The starting design is a nanobody that sits against the strands of a DUF1842 domain-containing protein from Desulfovibrionaceae, pairing part of its CDR3 backbone with one of them.

Target: MPKLIYALMCADLIIDKESSSTSFIRTIEHAVVPELPSVLPPVYFASLWDLEGNEEAPFTVSLNLTDPSGQTTLLGIQEVAPATTVLHKMNFQLPGLKVEAEGKHLVSVAIKNGDNWETMAELPIFVFKSEGTA

Starting design: QVQLQESGGGLVQPGGSLRLSCAASGFTFGKMIMNWVRQAPEKGLEWVSAITSKGGTTYYKDSVKGRFTVSRDNAKNTLYLQMNSLKPEDAAQYYCAKWLEDAPVRSLYRGQGTQVTVSS

Predicted structure:
Amino acid sequence: MPKLIYALMCADLIIDKESSSTSFIRTIEHAVVPELPSVLPPVYFASLWDLEGNEEAPFTVSLNLTDPSGQTTLLGIQEVAPATTVLHKMNFQLPGLKVEAEGKHLVSVAIKNGDNWETMAELPIFVFKSEGTA
Amino acid sequence: QVQLQESGGGLVQPGGSLRLSCAASGFTFGKMIMNWVRQAPEKGLEWVSAITSKGGTTYYKDSVKGRFTVSRDNAKNTLYLQMNSLKPEDAAQYYCAKWLEDAPVRSLYRGQGTQVTVSS
């Protein structure tokens, strides 16, 4: 079972081509919007995984958005091919997320285990409507 | 040079069926998981279905399970979505999509889309 080392949301990221080092620019834990519903700017989901010697076993990862009412929308599913490294980077530029209510939203990452999904992290994004609209 | 061309949309009555197609070029289609996504007015982009690179596993949004079937023909570089028992809430612009594997950041690429309208 791959082990999640970190997962986070950020506004941007930079990956040095020479060193492969990642810089995360403005991590995201909340959003302030002038109105609802609103579409957030594109964001990045960034994660690092330890394959723990299982580099030859492919696995499937899913990302989901859960709103404050509990409604879940799948953001993406990706098959991860065997890697030649012990640590695997999995970064996604997500298209603008639509938020329809104030409150706690969760971005969840899960891996497929047999016929089931195992949630590896739930990243909260708290949405607030700004005052003074109109 | 990745290209995705959707077709097969149209107007149907509630309970009707449509089959969408997506012609793919400019990449190795048989090595890529493929997705269907949709966008209705006043809604953001909504993921609908996915199929593994070899077609062995399919995934569906809960609201379309049992009504929609995703399939692919890797010899023809074509992705399909069979939509049965269509409901008004299924009306949307439908896109086939893939995650671009620009190392090390993946971005979603989609075609121009095809419109599905369910009559009132």

Numbering runs sequentially along each chain, not by an antibody scheme. Binder R106 makes the backbone pairing with target N91 and Q93, while binder W99 rests against target F92. Binder I33, W47 and Y59 gather around target I77.

All structures and binding effects here are computed, not measured in a laboratory. Each mutant is made from and compared with the template, meaning the best design so far.

Does W to V at position 99 improve, impair or maintain binding?

Prediction: It likely impairs it greatly. The CDR3 tryptophan lies against target G76 and F92, and with valine the binder has no reliable placement. The small side chain probably cannot cover the same surface.

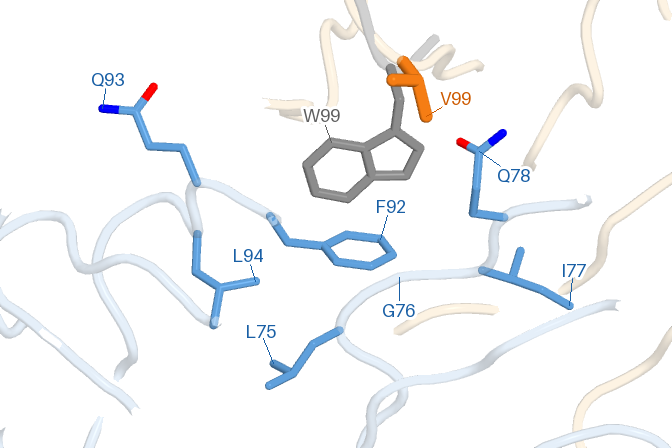
W to V at position 99, with the old side chain gray, the new one orange and target residues, including G76 and F92, blue. The close-ups each come from a single predicted structure, whose polar contacts are dashed; some don't hold up in repeat predictions, and the text doesn't count them.

Would dropping R to Y at position 106 from the panel mean missing a better binder?

Prediction: No, it should bind about the same. Tyrosine keeps the backbone pairing and the contact with target F92, trading target Q78 for M90. Binder P104 gains contacts with target K89 and N91, while binder E42 loses its hydrogen bond to target K98. The template keeps arginine.

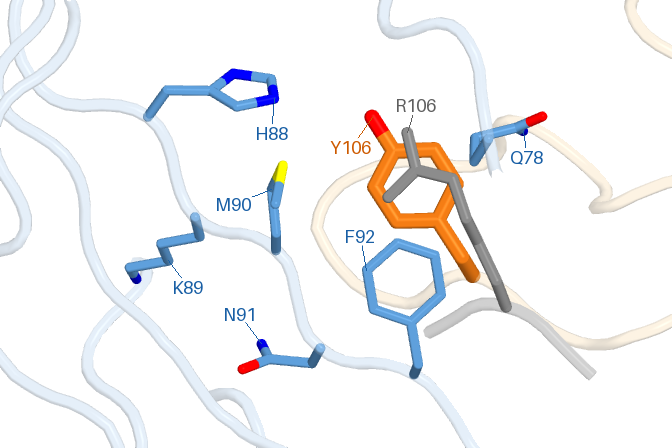
R to Y at position 106, with target Q78, M90 and F92.

Would T to S at position 52, with Y to W at position 59, tighten or loosen the grip?

Prediction: Neither, likely. In CDR2, serine gives up threonine's contact with target E79, and tryptophan keeps target I77 but loses K112 and W117. The bond from binder E42 also goes. These contacts may be dispensable, or the substitutions may offset each other. Neither is retained.

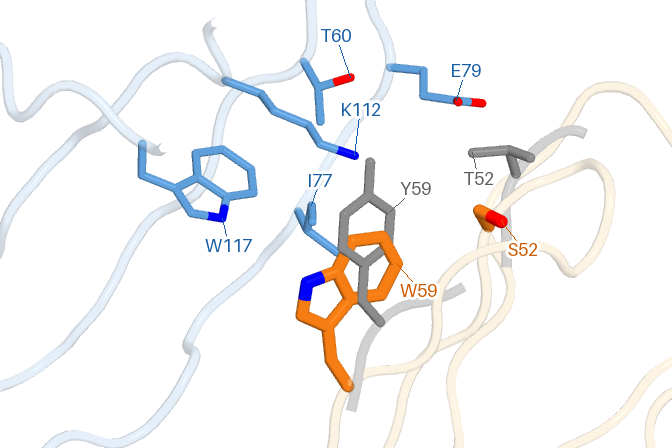
T to S at position 52 and Y to W at position 59, with target I77, E79, K112 and W117.

Following L to S at position 108, how does the binder compare with the template?

Prediction: It is expected to bind far worse. Leucine only grazes target Q93 and P95, yet the serine mutant cannot be placed with confidence. Such light contacts do not explain the loss; perhaps leucine supports the shape of CDR3.

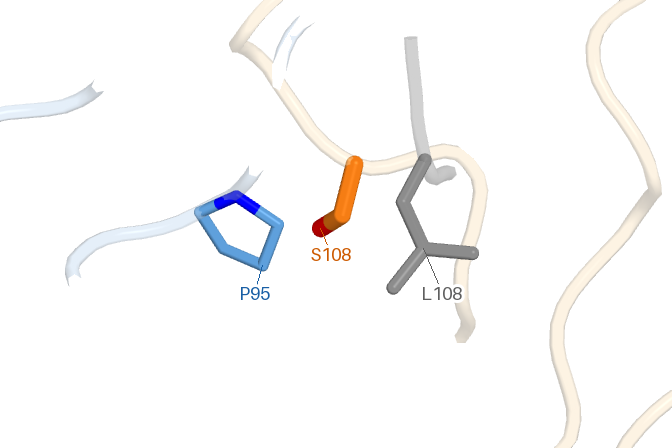
L to S at position 108, laid onto the template's pose, with target P95.

Is W to Y at position 99 likely to strengthen binding?

Prediction: No, it probably weakens it. Tryptophan's fit against target G76 and F92 gives way to an uncertain pose. Tyrosine costs less than valine, suggesting that a smaller aromatic ring replaces part of what tryptophan supplies.

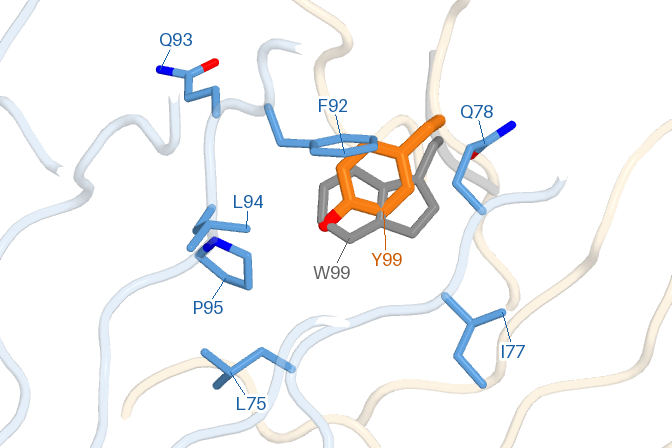
W to Y at position 99, with target I77, Q78 and F92.

Does binding get worse or better with I to M at position 33?

Prediction: Better, most likely. Both CDR1 side chains touch target I77, Q78 and E79, but flexible, unbranched methionine may fit that strand more comfortably. The gain comes despite binder K43 approaching the like-charged target K98. This mutant becomes the template.

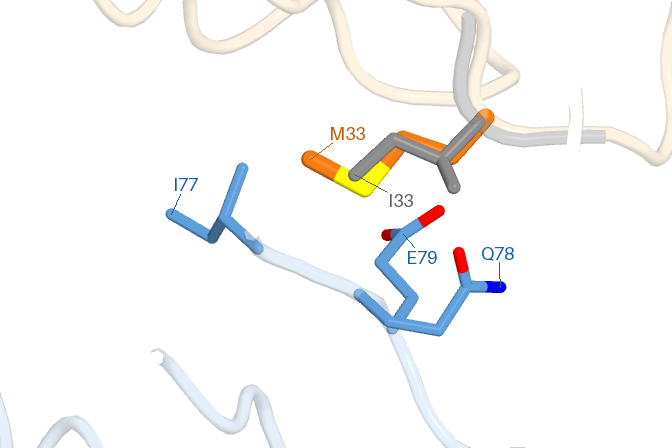
I to M at position 33, with target I77, Q78 and E79.

Does R to L at position 106 improve, impair or maintain binding?

Prediction: It likely maintains it. Leucine preserves the backbone pairing and the contact with target F92, so arginine's charge seems unnecessary. Binder P104 gains a hydrogen bond to target N91, while binder E101 and V105 lose touch with target Q78 and L13, respectively. The template stays.

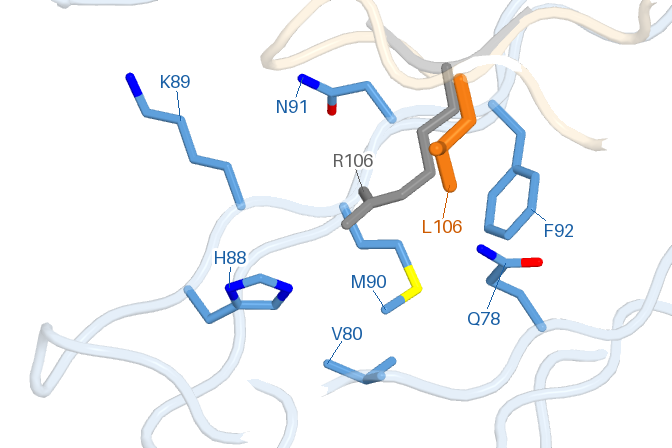
R to L at position 106, with target N91 and F92.

If I drop V to L at position 105, do I miss a better binder?

Prediction: No, modelled binding declines. Valine meets target L13, Y44 and N91, whereas leucine loses L13. Although binder P104 gains contacts with target K89 and N91, compact valine appears to suit this spot better.

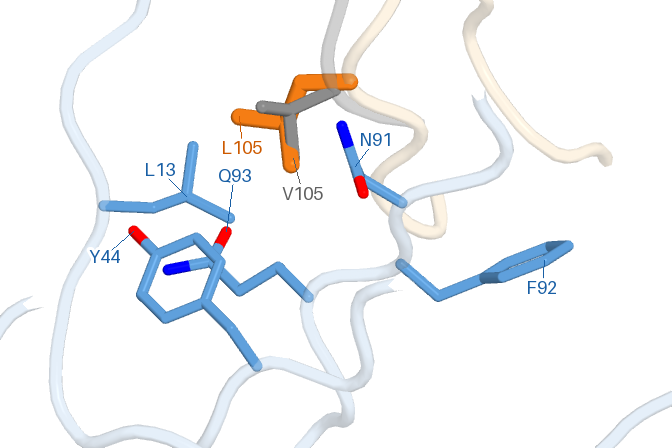
V to L at position 105, with target L13, Y44 and N91.

Would R to T at position 106 tighten or loosen the grip?

Prediction: It should loosen it sharply. Arginine pairs with target N91 and Q93 and leans on F92, but threonine yields no dependable pose. Since leucine and tyrosine are tolerated, threonine may be too short or polar to cover target F92.

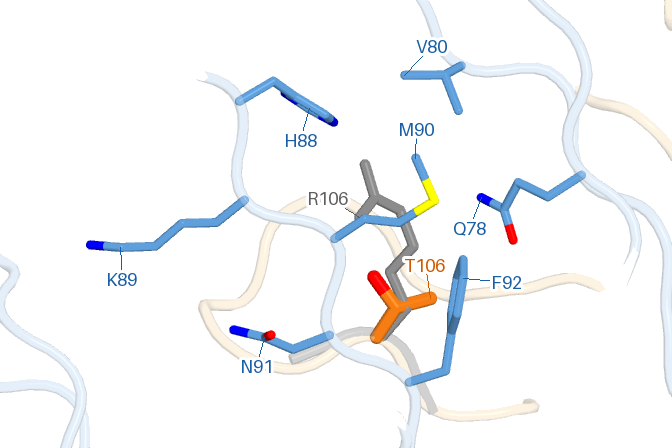
R to T at position 106, with target N91 and F92.

Following P to G at position 104, how does the binder compare with the template?

Prediction: Its computed binding is far better. Proline's contact with target I15 is replaced by a backbone hydrogen bond to target N91, although binder E101 loses its bond to target Q78. Glycine has a backbone NH and a freedom that proline lacks, which may let CDR3 settle along the strand. This mutant becomes the template.

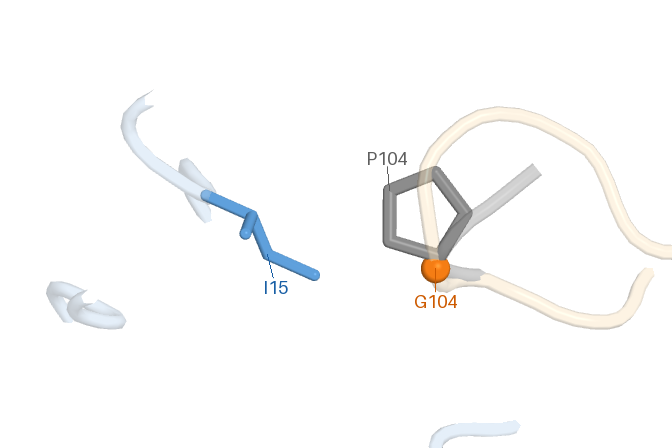
P to G at position 104, with target I15.

Is T to R at position 52, with L to F at position 108, likely to strengthen binding?

Prediction: No, it probably weakens it greatly. Arginine keeps the contact with target E79 and adds a salt bridge, but binder S53 loses its hydrogen bonds to that same glutamate. Phenylalanine brushes target L75 in place of Q93. Either substitution could be responsible.

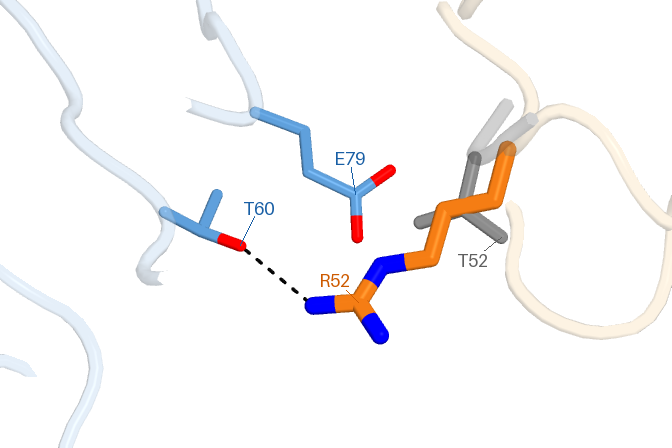
T to R at position 52, with target T60 and E79.

Does binding get worse or better with A to V at position 103 plus L to V at position 108?

Prediction: Much worse, most likely. The two positions still only skim target I15 and Q93, respectively, but binder S107 loses its hydrogen bond to target Q93. Branching near the backbone at either site may distort the loop.

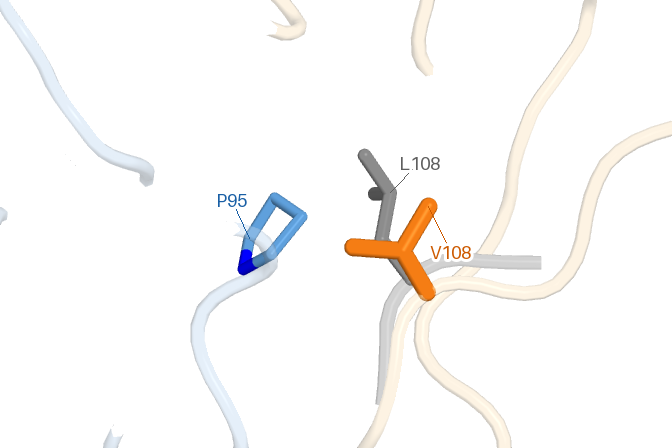
L to V at position 108, with target P95.

Does A to K at position 103, with L to Y at position 108, improve, impair or maintain binding?

Prediction: It likely impairs it. Lysine, like alanine, hardly reaches target I15. Tyrosine bonds to the backbone of target L75 and rests on P95, and binder E42 bonds to target K98. However, binder W47 loses target I77 and binder S107 loses target Q93, which may outweigh those additions.

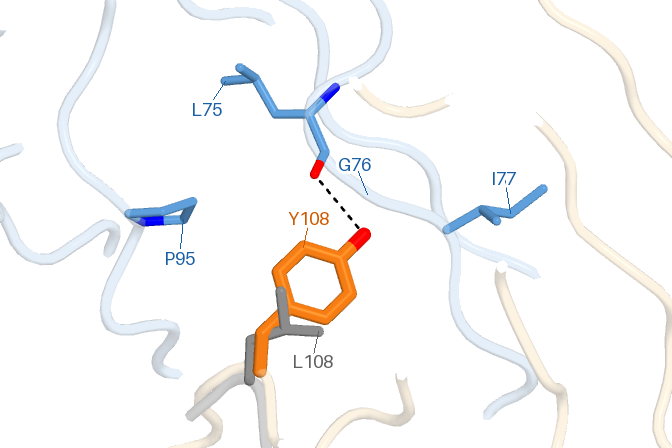
L to Y at position 108, with target L75 and P95.

Would dropping the mutant with M to H at position 32 and R to Y at position 106 mean missing a better binder?

Prediction: Yes, it is expected to bind better. Neither residue at position 32 contacts the target consistently. Tyrosine, like arginine, lies against target Q78 and F92 and pairs with N91 and Q93, so the contacts leave the gain unexplained. Tyrosine alone is neutral on an earlier template, and neither substitution can take the credit here. Both are carried forward.

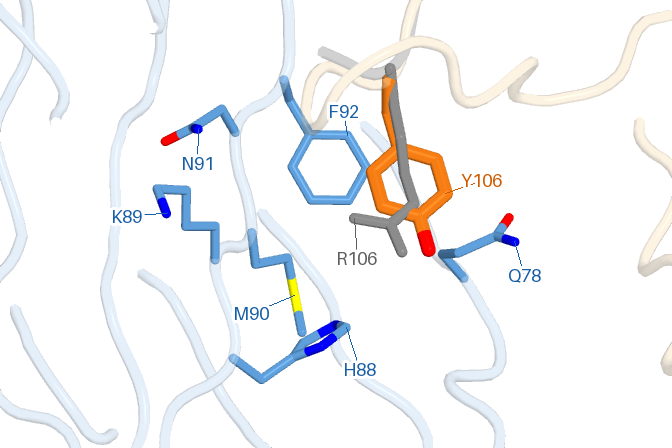
R to Y at position 106, with target Q78, N91 and F92.

Would A to G at position 103 tighten or loosen the grip?

Prediction: Neither, likely. Both residues only graze target I15, so the methyl group seems to contribute little. The template keeps alanine.

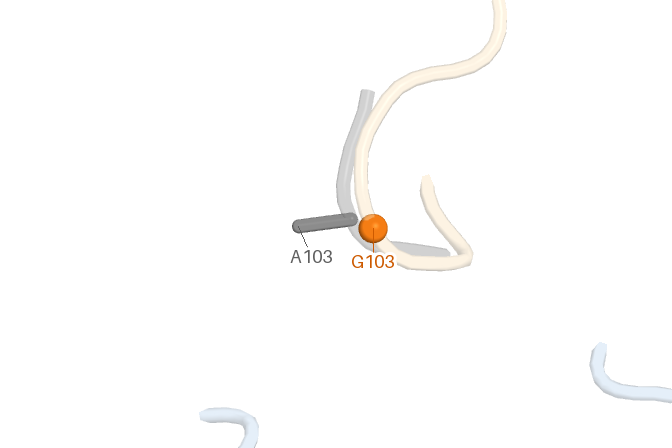
A to G at position 103, with no target residue close enough to be drawn.

Which design ranks highest overall?

It carries H32, M33, G104 and Y106, has a confidently modelled interface, and is predicted to bind far better than the start.

Final design: QVQLQESGGGLVQPGGSLRLSCAASGFTFGKHMMNWVRQAPEKGLEWVSAITSKGGTTYYKDSVKGRFTVSRDNAKNTLYLQMNSLKPEDAAQYYCAKWLEDAGVYSLYRGQGTQVTVSS

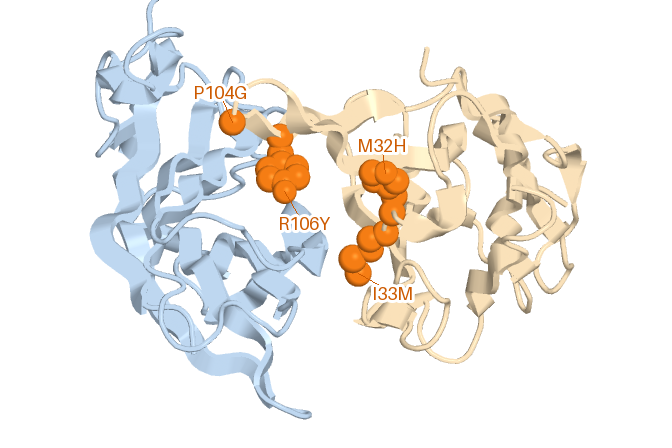
The final complex, with the target pale blue, the binder pale orange and side chains that differ from the start as orange spheres.

What does this target want from a binder?

The predictions favor a CDR3 that follows the target strand from N91 to Q93. On the binder, that means glycine at 104, compact valine at 105 against target Y44, and S107 bonded to target Q93. Target F92 is best covered by tryptophan at binder position 99 and a substantial side chain at 106, whether tyrosine, arginine or leucine. Along target I77 to E79, they favor methionine at binder position 33, with binder W47, T52, S53 and Y59 supplying further contacts.

They disfavor smaller residues at binder position 99, proline at 104, leucine at 105 and threonine at 106. Leucine is also the safest choice at 108: despite its slight contact, every mutant that replaces it, alone or in a pair, is predicted to bind worse.